Side-chain swaps in a minibinder against UPF0303 protein EAO77_03395

A lone tryptophan, set on a helix amid loops and acidic side chains, marks this site on UPF0303 protein EAO77_03395. The binder facing it is a helical protein of 70 residues. All structures and binding effects here are inferred by computation, not observed in experiments.

Target sequence: MSDSTTGPGTTAGPDSTSGAHLSVAEIEDQERRLTLSRFSNGDAWKLGSLLVEMGHLREAPVAIDIRRGPQQLFHCALPGSSADNDAWIDRKRRVVERYGVSSYLVGARHRAKGTTFEESSRLDPDVYAAHGGSFPLAVEGVGVIGSVTVSGLPQAEDHAMVVEALERFAAHQDGGSGVAGPPS

Starting binder: MTEEEVERIRVEFRALVRELRARRGAPLNRSQLYEAYKQLSRQHPEYQRKYGGDFHDAIIEFIKEYLAEQ

Predicted complex (target, then binder):
């Protein structure tokens, strides 16, 4: 039994409609589901290419970055993005590197407690940004090996774009159908 | 972050952008809007700490809307 309210129709929930944040549980589920079987340099090219295609079709002014450890495997700046987006990529990516979970999940966990990562962590906000858009590349049996990051949209949209690309990528990596190119 | 807080931040940012546009004599481009964002952040260092990514979103949503109207 929830104790949040006794009045009908006024019960709070994640009801901030358009632009509403995913719950902690929803993001945790995404991260669990999107653990990959492998991630090679060729996989980085495929994932990066999906993101570029999505960004072009949506006319999204984003920059895209994929790293495995210290190695940058892919980076692309779409029309309308700028060096500011590269700086945001680094700040979001550093959260993934430090915490092993998405930059959106770190932010969501703090929001659920009524605070922010920036206030409670005391880390430099010019170096770390617990904002949606950077997502761990996790491999079964290995753990987190890197990150995929998008910057240029509101944080939930940056996050969603990454998740969508990973879902499409993972489906084709496991099934081997369709991802290598359009059907002939 | 409450809807009232989002609106207050957007009103402040709008005022800054209008001031900068008036000095320029032309609409701001994306890079100039990001500079305005940095300026607002310096004027209100507490926003990032109090609101985190919601502060960022309020500004990015404004920038998206502004550029779409050009």
């Amino acid at each position: 039994m929830s104790d949040s309210t006794t009045g009908p129709g006024t019960t709070a929930g994640p009801d901030s409609t358009s632009g509403a944040h995913l719950s902690v549980a929803e993001i945790e589920d995404q991260e669990r589901r999107l653990t990959l079987s492998r991630f090679s340099n060729g996989d980085a090219w495929k994932l990066g290419s999906l993101l570029v295609e999505m960004g072009h079709l949506r006319e999204a002014p984003v920059a895209i970055d994929i790293r495995r450890g210290p190695q940058q495997l892919f980076h692309c700046a779409l029309p309308g993005s700028s060096a500011d987006n590269d700086a945001w990529i680094d700040r979001k990516r550093r959260v993934v590197e430090r915490y092993g979970v998405s930059s959106y999940l770190v932010g969501a966990r703090h929001r659920a407690k009524g605070t922010t990562f920036e206030e409670s962590s005391r880390l430099d906000p010019d170096v770390y940004a617990a904002h949606g858009g950077s997502f761990p590349l996790a491999v079964e049996g290995v753990g987190v090996i890197g990150s995929v990051t998008v910057s240029g949209l509101p944080q939930a949209e940056d996050h969603a774009m990454v998740v969508e690309a990973l879902e499409r990528f993972a489906a084709h990596q496991d099934g081997g159908s369709g991802v290598a190119g359009p059907p002939s | 972050m409450t809807e009232e807080e989002v609106e207050r931040i957007r009103v402040e940012f709008r005022a800054l952008v209008r001031e900068l546009r008036a000095r320029r004599g032309a609409p701001l481009n994306r890079s100039q809007l990001y500079e305005a964002y940095k300026q607002l952040s310096r004027q209100h260092p507490e926003y990032q700490r109090k609101y985190g990514g919601d502060f960022h979103d309020a500004i990015i949503e404004f920038i998206k809307e502004y550029l779409a109207e050009q």

The binder's second helix meets target Asp84, Asn85 and Trp88, its third lies against Glu118, and its fourth covers the loop from Leu153 to Gln155. Each trial makes one swap in the running best, initially the starting binder.

Trial 1. G53D puts a carboxylate on helix 4, where binder Gly53 grazes target His131 and Gln155. If it is introduced, binding is predicted to weaken. No reliable pose emerges, and one possible reason is a lack of room for a side chain.

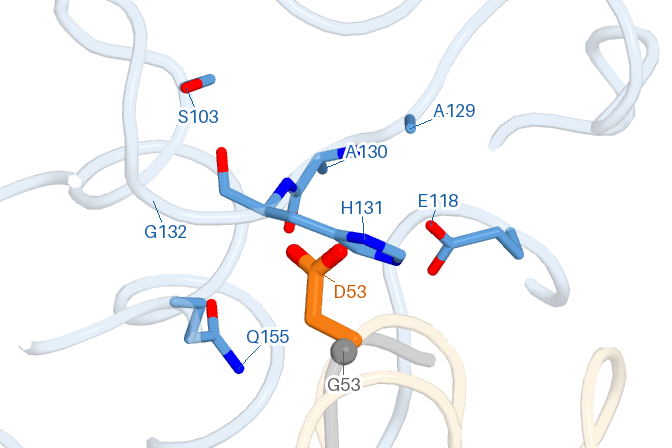
G53D laid onto the earlier pose, with the old residue gray, the new one orange and target residues, including His131 and Gln155, blue. Here and below, any dashes link polar atoms that lie close in one sampled model; the text goes by what most predictions agree on, which may be fewer bonds.

Trial 2. D57F replaces Asp57 on helix 4, which rests against target Pro154 and Gln155 and hydrogen-bonds to the latter's backbone and side chain. If this swap is made, the binder is expected to bind far worse. Its placement becomes uncertain, plausibly because a phenyl ring cannot supply those bonds.

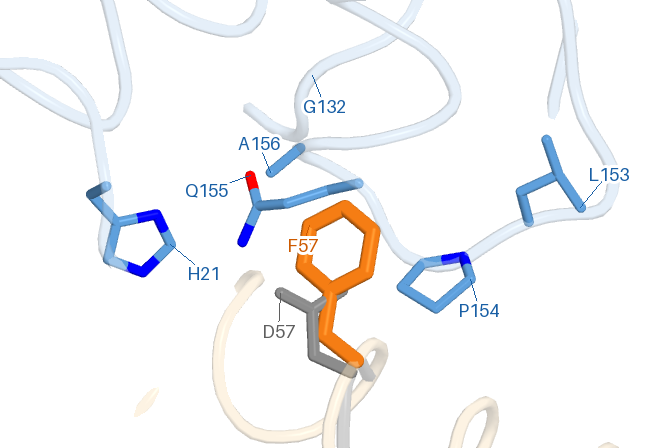
D57F overlaid on the earlier pose, near target Pro154 and Gln155.

Trial 3. D57H offers target Gln155 a polar ring in place of the same aspartate. It seems from the modelling that this swap is unfavorable to binding. No dependable pose results, suggesting that hydrogen-bonding ability is insufficient without aspartate's shape or charge.

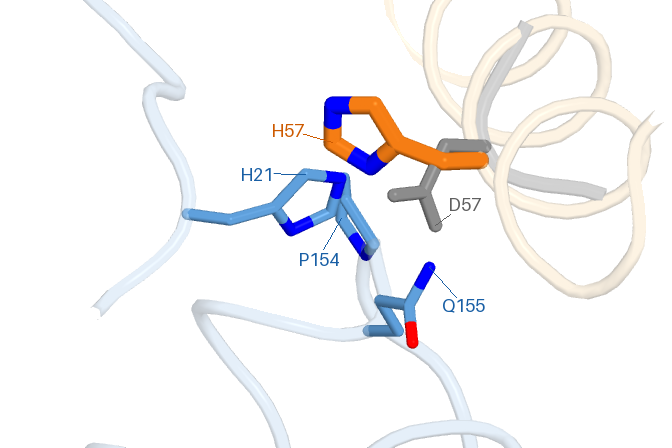
D57H overlaid on the earlier pose, near target His21, Pro154 and Gln155.

Trial 4. K38R changes Lys38 on helix 2, which forms a salt bridge with target Asp84. Against the running best, predicted binding is much stronger. Arg38 keeps the bridge, and binder Arg49 gains packing against target Glu118. Arginine's flat guanidinium group may engage the carboxylate with better geometry than lysine's amine. K38R is carried forward.

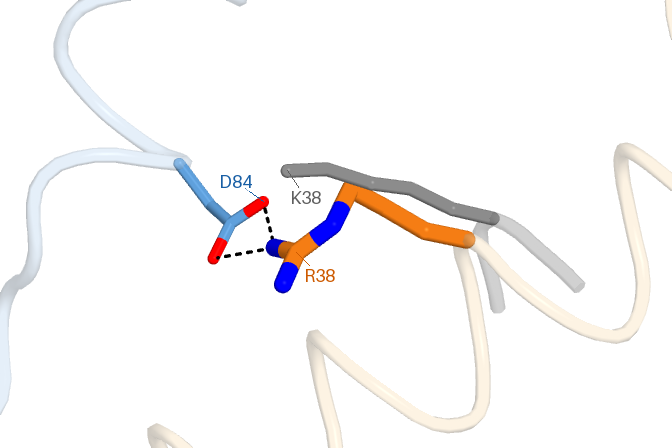
K38R beside target Asp84.

Trial 5. D57H returns, now alongside Arg38, again replacing the aspartate bonded to target Gln155. If it is introduced, binding is predicted to weaken sharply. The binder has no clear placement, so arginine on helix 2 apparently cannot make up for this loss on helix 4.

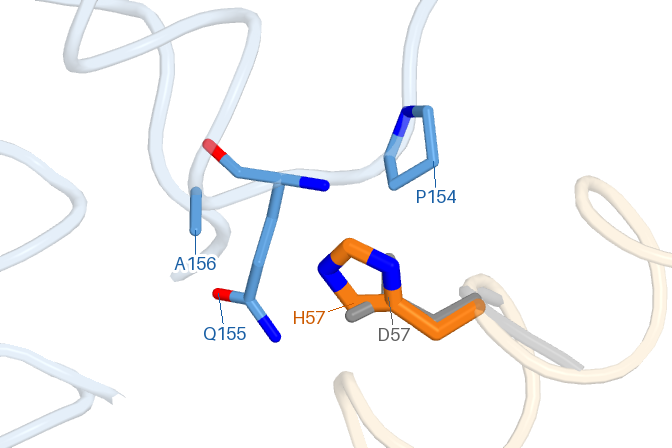
D57H overlaid on the earlier pose, near target Pro154, Gln155 and Ala156.

Trial 6. G53D is also repeated, in a binder whose Gly53 backbone now hydrogen-bonds to target His131. With this swap, the binder is expected to bind far worse. The pose is unresolved, but a backbone approaching so closely probably leaves little space for aspartate.

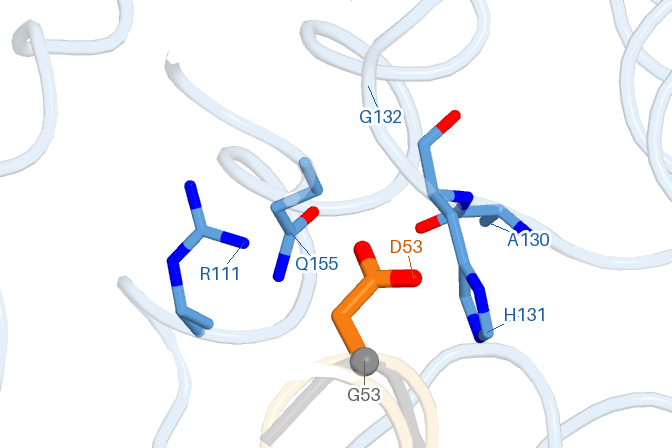
G53D overlaid on the earlier pose, near target Ala130, His131 and Gly132.

Trial 7. Y51Q puts a flexible amide in place of Tyr51 on helix 3, which only brushes target Thr116. The swap seems highly unfavorable to modelled binding. No trustworthy pose remains, which so slight a contact does not explain. The ring may help support the binder's own helices.

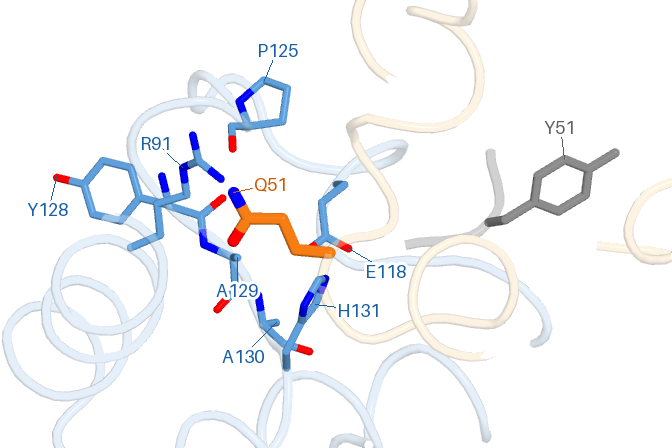
Y51Q overlaid on the earlier pose, near target Glu118, Pro125 and His131.

Trial 8. I63A shortens Ile63 on helix 4, a residue with no lasting target contact. Compared with the running best, computed binding is much weaker. Alanine makes no lasting contact either, but the binder shifts: its Gln48 loses target Glu118 and His131, and its Arg49 loses a hydrogen bond to the Glu118 backbone. Isoleucine probably braces the fold that positions them.

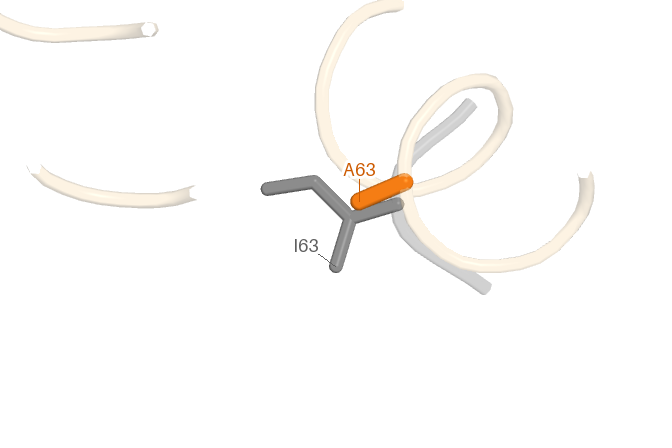
I63A with the old binder laid onto the new pose and no target residue near enough to draw.

Trial 9. D54N removes the charge from Asp54 on helix 4, which lightly touches target His21 and Gln155. If it is introduced, predicted binding falls steeply. Asparagine keeps those light contacts and binder Arg30 gains a hydrogen bond to the target's Gly152 backbone, but binder Arg49 loses its hold on target Glu118 and Pro125. The charge may help orient the binder, though the local contacts do not show how.

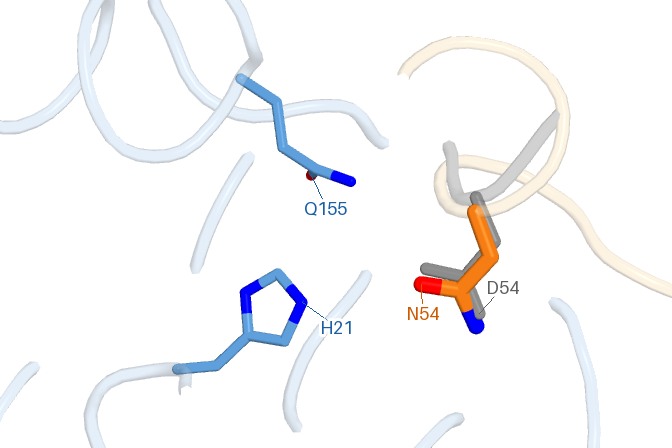
D54N beside target His21 and Gln155.

Trial 10. G53L adds a bulky hydrophobic group where the binder's backbone bonds to target His131. If it is made, the binder is expected to bind far worse. No convincing pose is found. Since both leucine and aspartate fare poorly, the likely requirement is glycine's small size or backbone flexibility.

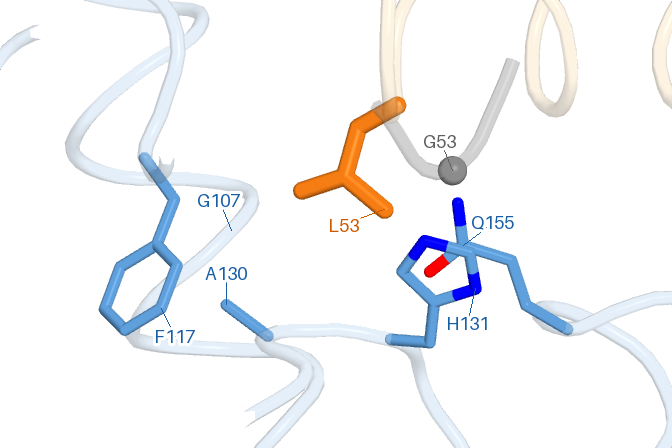
G53L among target Phe117, Ala130, His131 and Gln155.

Trial 11. E61L replaces Glu61 on helix 4, which lies against target Pro154 and near the similarly charged Glu157. Placed in the running best, the swap appears favorable to predicted binding. Leu61 makes no persistent target contact, so the gain probably reflects relief of repulsion more than new packing. E61L is carried forward with K38R.

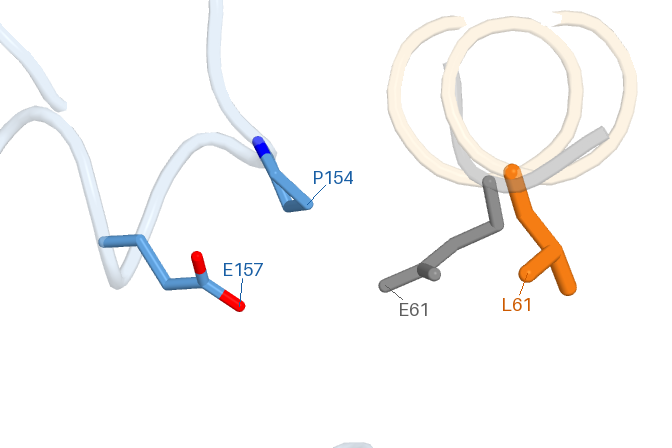
E61L near target Pro154 and Glu157.

Trial 12. Q48E gives a negative charge to Gln48 on helix 3, which contacts target Glu118 and Pro125 and hydrogen-bonds to His131. Against the running best, predicted binding is about equivalent. Glu48 still rests on Glu118 despite their like charges, while the Pro125 contact and His131 bond disappear. These changes do not explain the tolerance, and the swap is not kept.

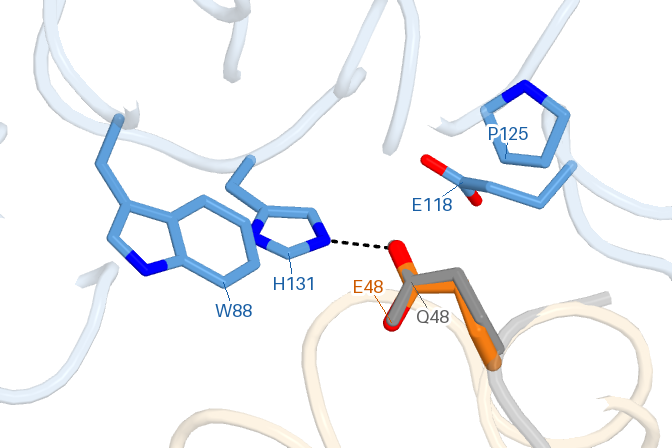
Q48E among target Trp88, Glu118, Pro125 and His131.

Trial 13. H56F exchanges the ring of His56 on helix 4, which nestles against target Trp88 and His131. If it is introduced, binding is predicted to weaken greatly. The binder cannot be placed reliably, suggesting that histidine's smaller size or polar nitrogens matter beyond its aromatic character.

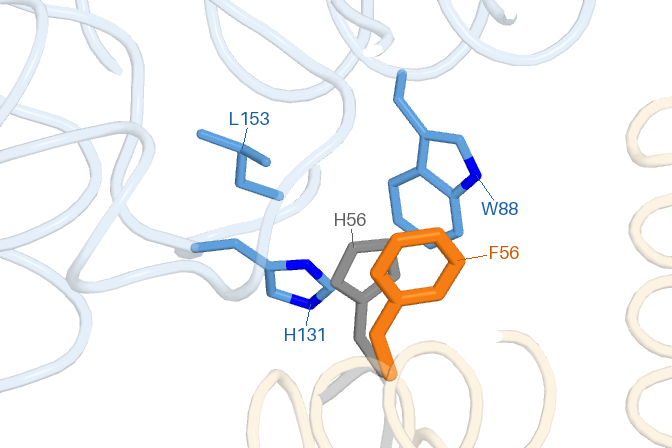
H56F overlaid on the earlier pose, near target Trp88, His131 and Leu153.

Trial 14. Y37F removes the hydroxyl from Tyr37 on helix 2, which leans on target Trp88. With this swap, the binder is expected to bind about equally well. Phe37 keeps that contact, so the ring seems to be the useful part. Elsewhere, binder Leu61 gains contact with target Pro154, and binder Asp57 loses its bond to the Gln155 side chain. Tyrosine stays.

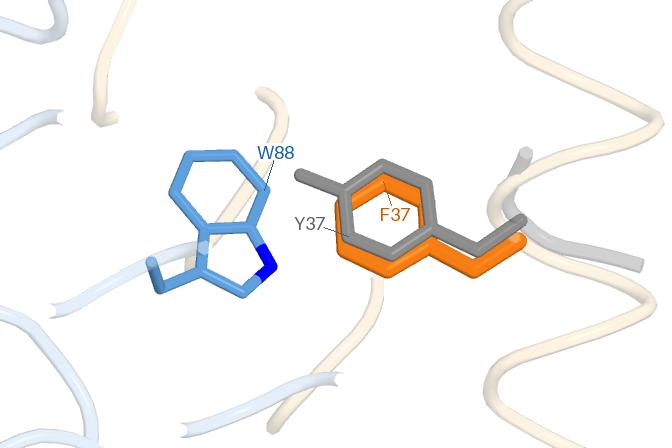
Y37F beside target Trp88.

Trial 15. H56I puts a branched aliphatic side chain where binder His56 meets target Trp88 and His131. This swap seems strongly unfavorable to computed binding. As with phenylalanine, the pose is uncertain, which suggests that hydrophobic bulk cannot stand in for the polar ring.

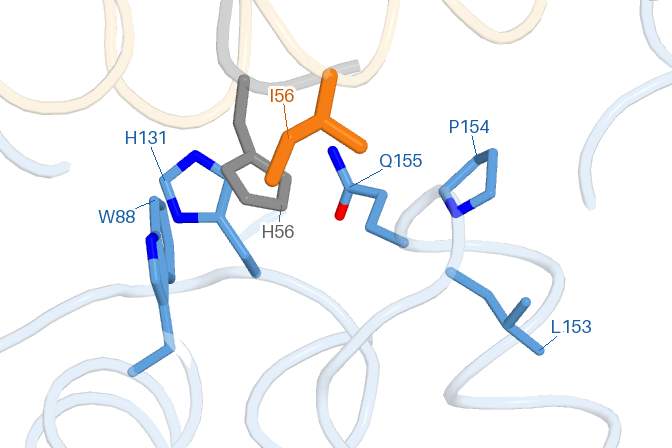
H56I among target Trp88, His131 and Leu153.

Trial 16. Y51R places a long, positive side chain where binder Tyr51 skims target Thr116. Relative to the running best, predicted binding is much weaker. No clear pose emerges. Arginine and glutamine both lack an aromatic ring, so a structural role for tyrosine is plausible, though unproven.

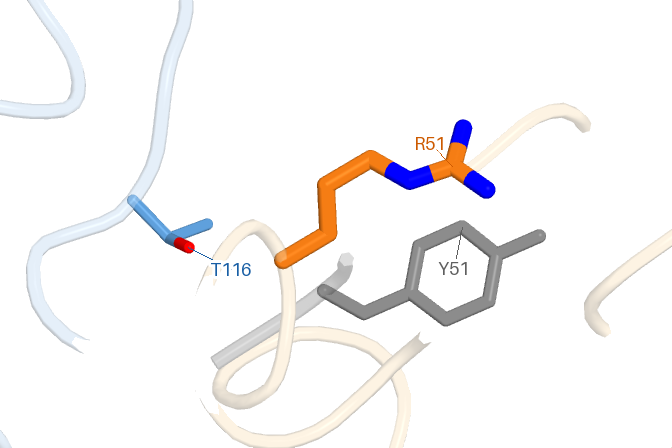
Y51R overlaid on the earlier pose, near target Thr116.

The best design overall carries K38R and E61L. It has a confidently modelled interface and is predicted to bind far better than the start.

Final binder: MTEEEVERIRVEFRALVRELRARRGAPLNRSQLYEAYRQLSRQHPEYQRKYGGDFHDAIILFIKEYLAEQ

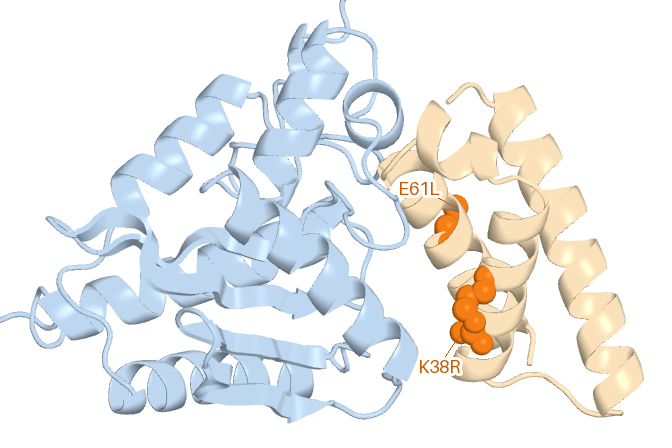
The final complex, with the target pale blue, the binder pale orange and the side chains changed by K38R and E61L as orange spheres.

On binder helix 2, the predictions favor arginine at 38 for target Asp84 and accept tyrosine or phenylalanine at 37 against Trp88. On helix 4, they favor glycine at 53 beside target His131, histidine at 56 against Trp88 and His131, aspartate at 57 for Gln155, and uncharged leucine over glutamate at 61, near Glu157. Binder Arg30, Tyr34, Arg49 and Ile60 also form the interface but are not varied, while position 48 accepts glutamine or glutamate.

The predictions argue against adding bulk at 53, putting hydrophobic residues at 56 or placing rings at 57. They also favor keeping binder Tyr51, Asp54 and Ile63, whose replacements are costly even though these residues make little or no contact with the target.